# A minibinder against UPF0102 protein KIG90_08890

The starting design is a 67-residue minibinder of helices and strands, with no reliably predicted way of sitting on its target, the UPF0102 protein KIG90_08890 from Bacteroidales. All structures and binding outcomes here are computed, not measured.

Target sequence: MAQHNTLGAAGEQFAYEFLIREGFIVRERNWTMNHLEVDIIAERNGTFHFVEVKTRSQKNGYDPRRAINRQKQNNLINASRAYCRMCRRMDVNVQYDVILLYGSPDHFEMEYMPGYFRMPLRTYR

Starting design: MSKKELRRKAVEEYGKGIETDDPKEIRELFEKAHELSDKYPGAGFITILKPNGRVKMSAIPLDEDEQ

Structure prediction before any mutation:
């Protein structure tokens, strides 16, 4: 508890509660493997969602199109492959979502961007 | 239809967004955002939950390199 960034921890808790309320099953929080990190891994309707949560005290004109740079996107892709392999669930669809939170725990504004980017290699038909 | 054309269509149709405070419509907007993100891979569908409980879903262009 005392080891976490208070605003960031509050933001992640808010995002977790939102996902539960929306019918997701949360599989992991703060999942790590070989320096790969995912804030929340959730499942809904046969799809694994790898969710990045970013929390800021103020919006300050922040552009959601810049929420995750290319390097972080690649890291999330690698994390999703490693996670699905570890769980022996290579058959599931994967999706990469971003949740942005602005403000404080009492009154966050949340921006949810499902499918922020896609893995370019496979057809999901 | 090309990815760029799909992105333009998404922004044209959903750029102004849909806003509501009705709980049933809010759930439908979150579901719609998932569906639309699959249909329009070059566009981002942002769902904003405001502190007053209102929700707005809208499209923004995410991919500008697909020329």
């Amino acid at each position: 508890m005392a080891q976490h960034n208070t605003l960031g921890a509050a933001g992640e808790q808010f995002a977790y509660e939102f996902l539960i309320r929306e019918g997701f099953i949360v599989r992991e929080r703060n999942w790590t493997m070989n320096h790969l990190e995912v804030d929340i891994i959730a499942e809904r309707n046969g799809t694994f969602h790898f969710v990045e949560v970013k929390t800021r005290s103020q919006k300050n004109g922040y552009d959601p199109r810049r929420a995750i740079n290319r390097q972080k996107q690649n890291n999330l892709i690698n994390a999703s492959r490693a996670y699905c392999r570890m769980c022996r669930r290579m058959d599931v669809n994967v999706q990469y979502d971003v949740i942005l939170l602005y403000g404080s725990p009492d009154h966050f504004e949340m921006e949810y961007m499902p499918g922020y980017f896609r893995m370019p290699l496979r057809t999901y038909r | 239809m090309s990815k760029k054309e799909l992105r333009r269509k998404a922004v044209e149709e959903y750029g102004k967004g849909i806003e509501t405070d009705d709980p049933k419509e809010i759930r439908e907007l979150f579901e719609k955002a998932h569906e639309l993100s699959d249909k329009y891979p070059g566009a981002g569908f942002i769902t904003i939950l405001k502190p007053n409980g209102r929700v707005k879903m809208s499209a923004i262009p995410l991919d500008e390199d697909e020329q």

Each step makes one change to the parent, meaning the best binder so far.

## The loop after strand 3 and helix 2

Step 1 is L62Y. In this variant, predicted recognition of the target is far better. The binder now takes a defined pose, with Y62 in a loop just grazing target R65. So slight a contact does not explain the size of the gain. L62Y is carried forward.

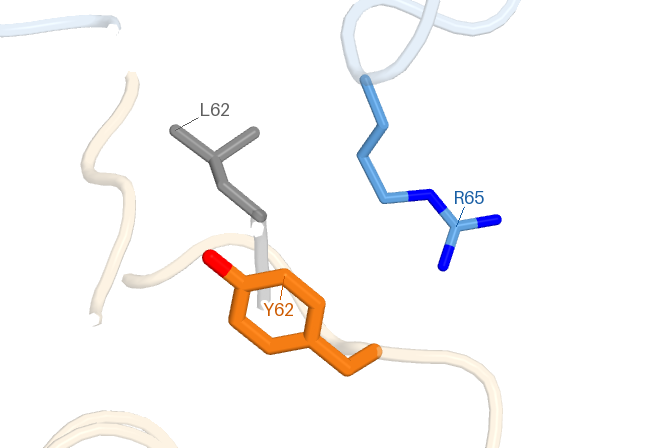
L62Y beside target R65, with the old binder laid onto the new pose, the old side chain in gray, the new one in orange and target residues in blue. Only one of the repeated predictions is pictured each time, with dashes for its possible hydrogen bonds; the text counts only contacts that most of the models share.

Step 2 is H34L, in helix 2. With it in place, the binder is expected to bind better. H34 hydrogen-bonds to target Q95 and Y112 and rests against Y112 and P114. Leucine gives up the hydrogen bonds but keeps the packing, which suggests that these rings favor a nonpolar neighbor. Elsewhere, binder E66 gains a salt bridge with target R65, and binder A33 eases off target P114. H34L joins the parent.

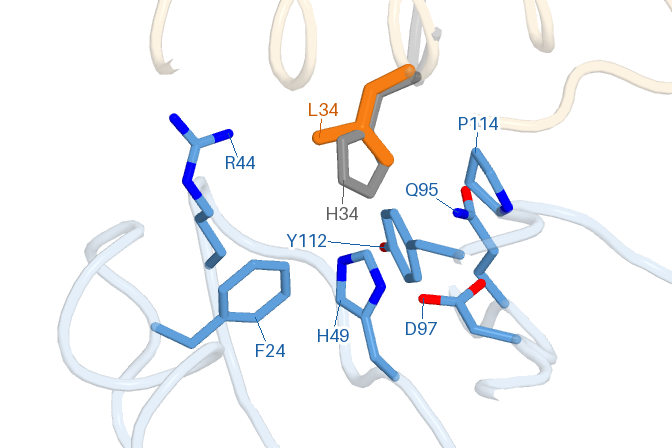
H34L among target F24, R44, H49, Q95, D97, Y112 and P114.

## Strand 2

In step 3, G44L renders the modelled binder stickier toward the target. Glycine only brushes target M119, whereas leucine lies against target M113 and Y116, plausibly covering hydrophobic surface that glycine cannot reach. Binder Y62 and E64 also settle onto target Y116 and F117, respectively. In exchange, binder R7 leaves target P120, and target R118 loses its salt bridge with binder D38 and its backbone hydrogen bond with binder G42. G44L is kept.

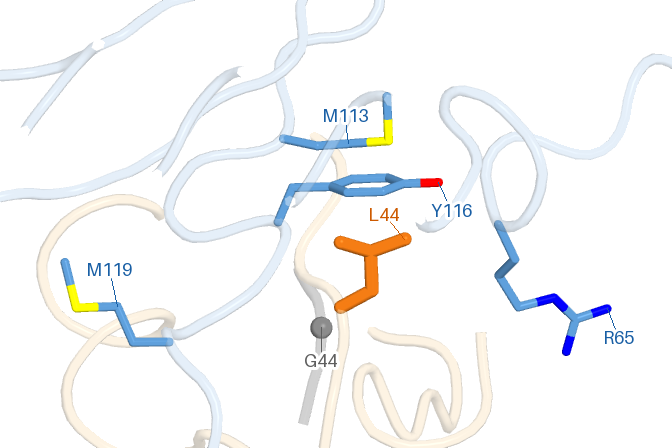
G44L with target R65, M113, Y116 and M119.

Step 4, F45Y, has no clear effect on predicted binding. Either ring only skims target Y112, M113 and P114, so the added hydroxyl seems to have little to engage. A new hydrogen bond from binder S37 to target Q95 brings no evident benefit, and the parent keeps F45.

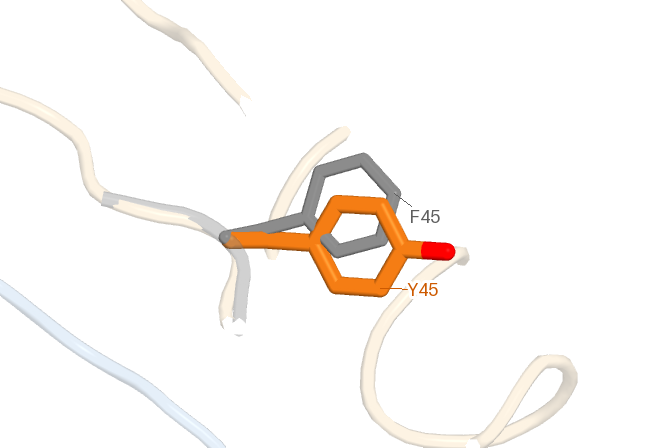
F45Y, with no target residue near enough to be drawn.

Step 5 is I46Y, and predicted recognition of the target is far poorer. I46 fits against target P64, E111 and M113, while tyrosine retains only M113. A compact, branched side chain suits a strand, and the long, flat phenol is probably a poor shape for this site. The change is dropped.

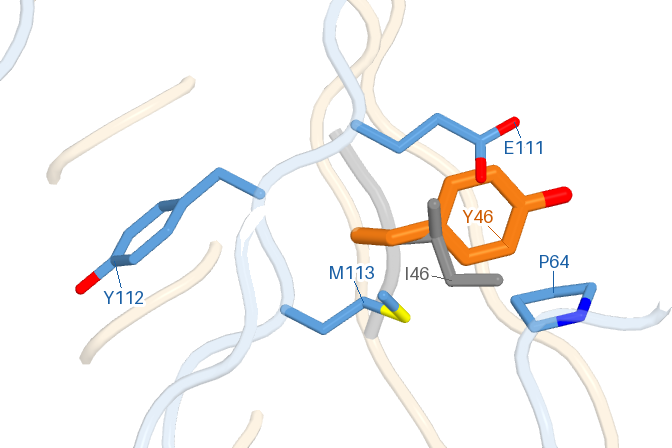
I46Y with target P64, E111, Y112 and M113.

With L44E in place at step 6, the binder is expected to bind far worse. Glutamate abandons leucine's contacts with target M113 and Y116 and lies against R65 instead. Binder S37, Y62 and E64 also lose their packing against target P114, Y116 and F117, respectively. Together with step 3, this suggests that position 44 needs hydrophobic bulk, which may also help seat the loop. L44 stays.

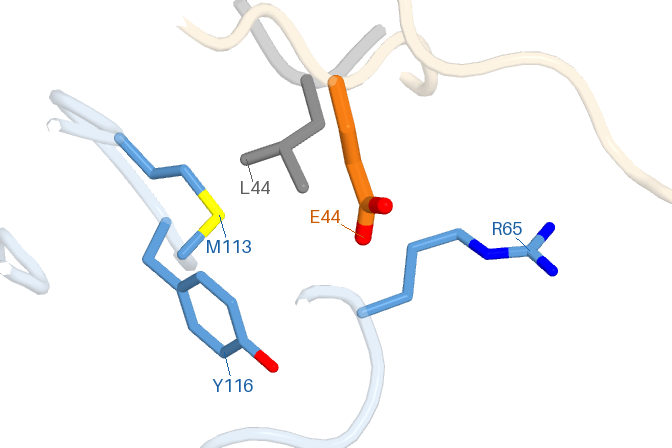
L44E with target R65, M113 and Y116.

## The C-terminal tail and the helices

In step 7, E66D leaves the modelled binder about as sticky as the parent. Both acids make only glancing contact with target R70, and this parent no longer shows the salt bridge seen at step 2. Shortening the side chain therefore seems to cost little. E66 remains.

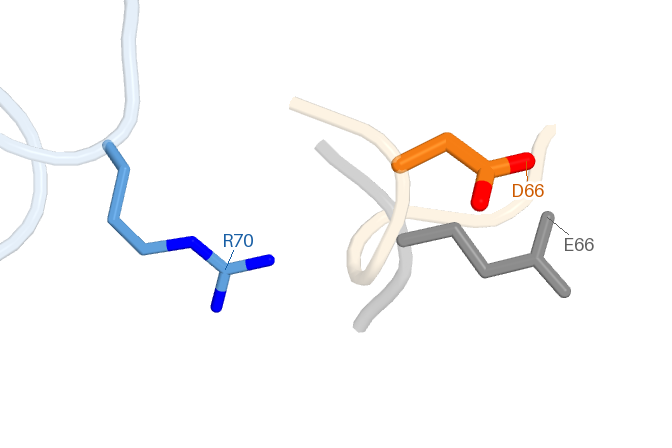
E66D near target R70.

Step 8, F30A, is strongly unfavorable for predicted binding. From helix 2, the phenylalanine nestles against target F18, E22, M110 and Y112, whereas alanine makes no lasting contact with the target. Removing the ring likely uncovers a largely aromatic and hydrophobic patch that a methyl group is too short to reach. The parent keeps F30.

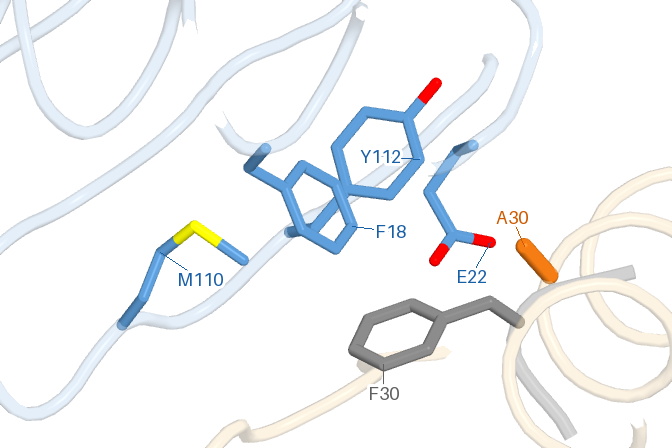
F30A with target F18, E22, M110 and Y112.

Step 9 is E66A, and predicted recognition is essentially intact. A faint contact with target R70 gives way to a faint one with target R66. Even with arginines nearby, the negative charge at binder position 66 appears dispensable. The change is not adopted.

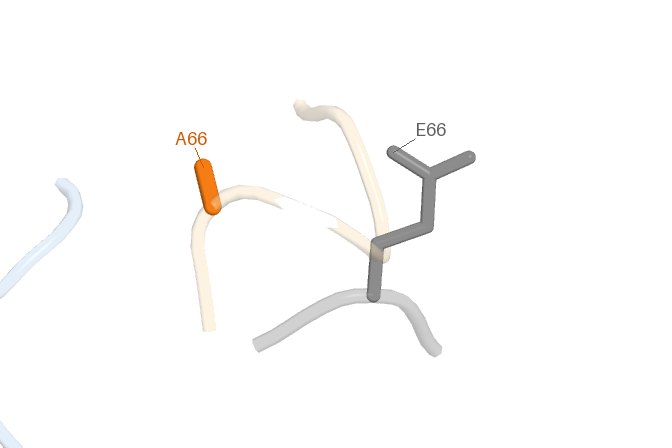
E66A, with the old binder laid onto the new pose and no target residue close enough to be drawn.

With Y14F at step 10, the binder is expected to bind about the same. Neither side chain at this helix 1 position keeps contact with the target, so removing the hydroxyl takes nothing obvious from the interface. The parent is unchanged.

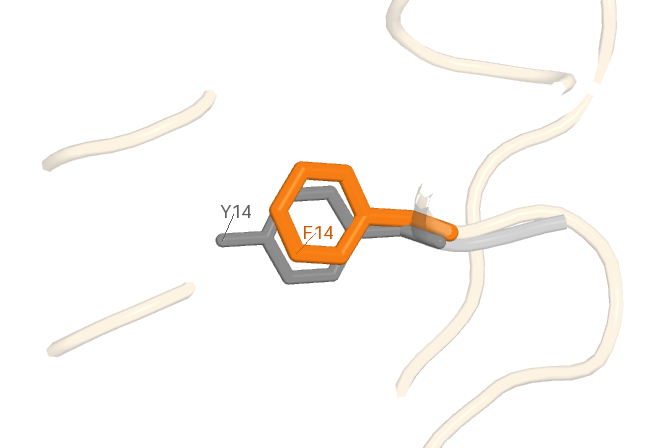
Y14F, with no target residue within drawing range.

## Strand 2 and helix 2

In step 11, I46F makes the modelled binder less sticky toward the target. Like tyrosine, phenylalanine holds on to target M113 but loses P64 and E111, and here binder F30 also slips off target M110. The penalty is milder than for tyrosine, but it arises without a hydroxyl, which points to the ring's shape as part of the trouble in both. I46 stays.

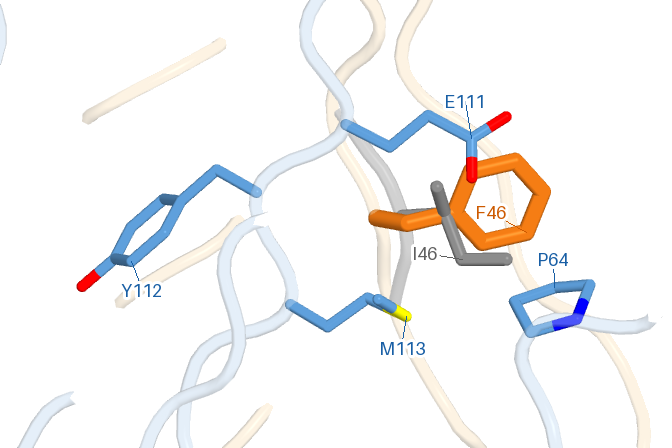
I46F with target P64, E111, Y112 and M113.

Step 12, F45G, is predicted to be highly unfavorable. F45 only brushes target Y112, M113 and P114, yet with glycine the binder has no dependable pose. Those contacts do not account for the loss. Since tyrosine is tolerated, the ring may support the binder's own fold, while glycine would remove that support and loosen strand 2. F45 is retained.

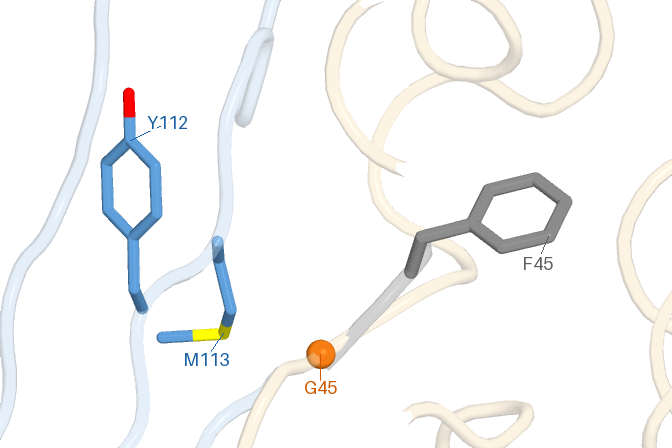
F45G with target Y112 and M113.

Step 13 is D38F, and computed recognition of the target is about the same. Aspartate in this part of helix 2 grazes target R118, while phenylalanine leans on target Q95. A ring against a polar glutamine may offer little hydrophobic gain. The parent keeps D38.

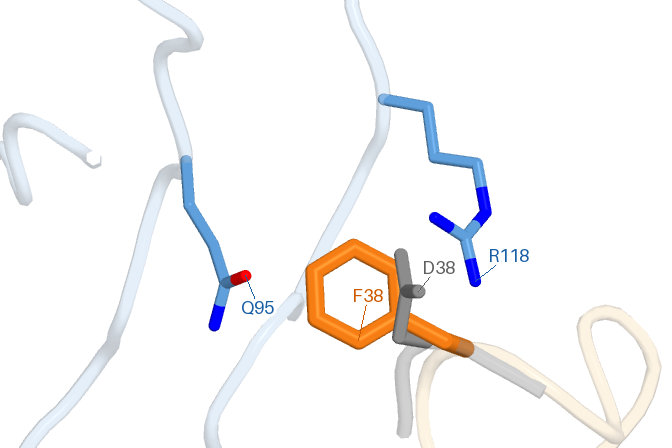
D38F with target Q95 and R118.

With A33D in place at step 14, the binder is expected to bind far worse. A33 lightly touches target P114, and the aspartate variant cannot be placed on the target with confidence. A larger, charged group close to binder F30 and L34 might be costly to bury, or might disturb helix 2 itself. The change is discarded.

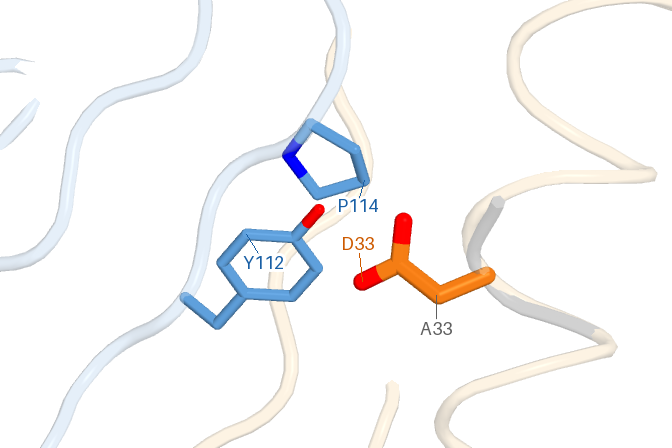
A33D laid onto the earlier design's pose, with target Y112 and P114.

## The loops and the flank of helix 2

In step 15, P51L renders the modelled binder much less sticky. Proline, in the loop after strand 2, sits against target H107 and E109. Leucine keeps only E109, and the pose shifts. Binder F30 loses target M110, binder L44 loses target M113, and binder S37 trades a backbone hydrogen bond with target R118 for a hydrogen bond to Q95. New packing of binder F45 against target P64 and R65 does not compensate. Proline's rigidity plausibly keeps the interface aligned, and P51 stays.

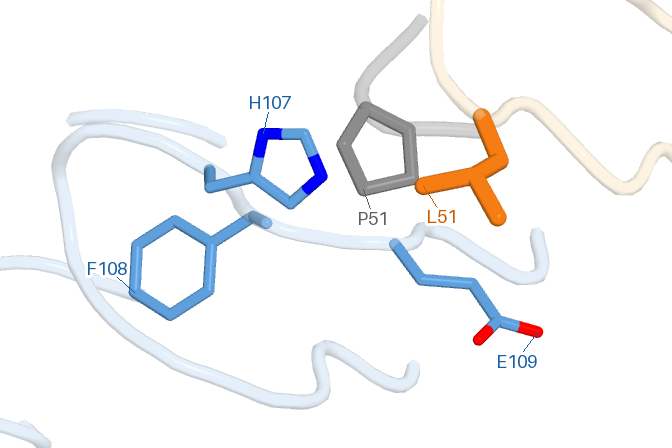
P51L with target H107, F108 and E109.

Step 16, E31A, has no appreciable effect on predicted binding. Glutamate forms a salt bridge with target R44, which alanine scarcely reaches. Salt bridges open to water often contribute little net stability, and that may be the case here. E31 remains in the parent.

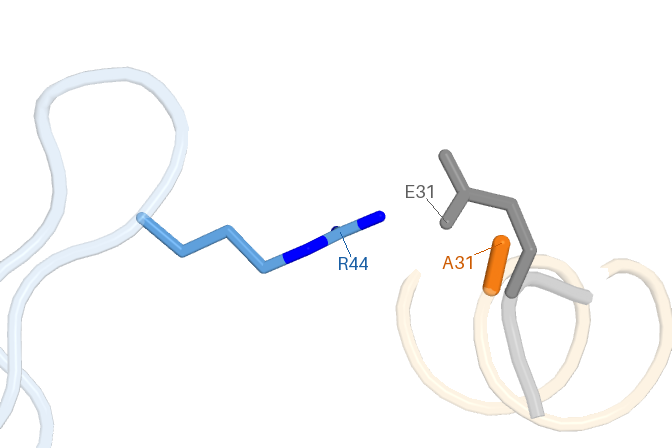
E31A beside target R44.

Step 17 is E64M, and predicted recognition is much as before. Both residues make a backbone hydrogen bond to target R70 and rest against target F117, and neither interaction appears to need the carboxylate. Binder D38 regains its salt bridge with target R118, without clear benefit. The change is not carried forward.

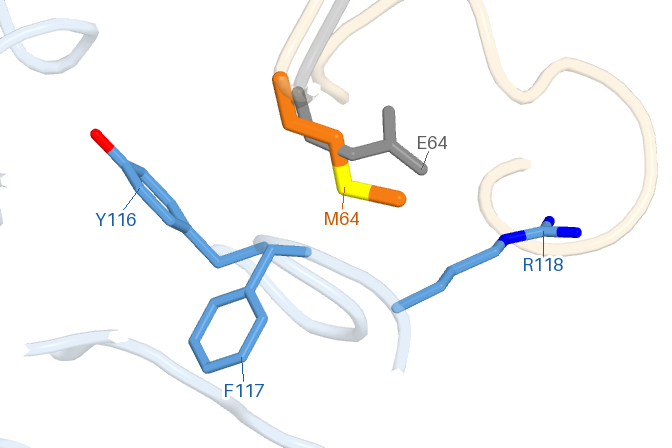
E64M with target Y116, F117 and R118.

## The whole interface

The best design carries L62Y, H34L and G44L. It has a confidently modelled interface and is predicted to bind far better than the starting design.

Final sequence: MSKKELRRKAVEEYGKGIETDDPKEIRELFEKALELSDKYPGALFITILKPNGRVKMSAIPYDEDEQ

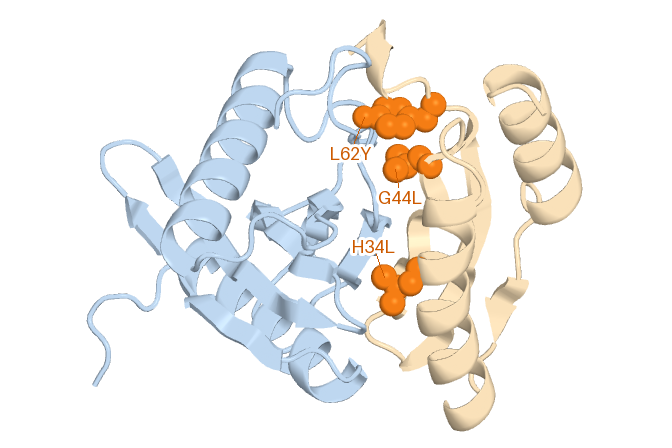
The whole final complex, with the target in pale blue, the binder in pale orange and the side chains that differ from the start as orange spheres.

The predictions favor a binder that pairs a strand with the target and surrounds it with hydrophobic packing. Binder T47 and L49 make backbone hydrogen bonds with target Y112 and M110, respectively. On the same strand, leucine at 44 covers target M113 and Y116, and isoleucine at 46 fits against target P64, E111 and M113. From helix 2, the favored side chains are an aromatic at 30, for the patch around target F18, and leucine at 34, against target F24, R44, Y112 and P114. Tyrosine is preferred to leucine at 62, where it ends up against target R65 and Y116, hydrogen-bonded to the Y116 backbone.

The predictions also favor keeping an aromatic ring at binder position 45 and proline at 51, probably for structural support. They argue against acidic residues at 33 or 44, aromatic rings at 46, and cutting back the side chains at 30 or 45. Positions 14, 31, 38, 64 and 66 tolerate the changes tried, which suggests that close hydrophobic fit matters more to predicted binding here than any single salt bridge.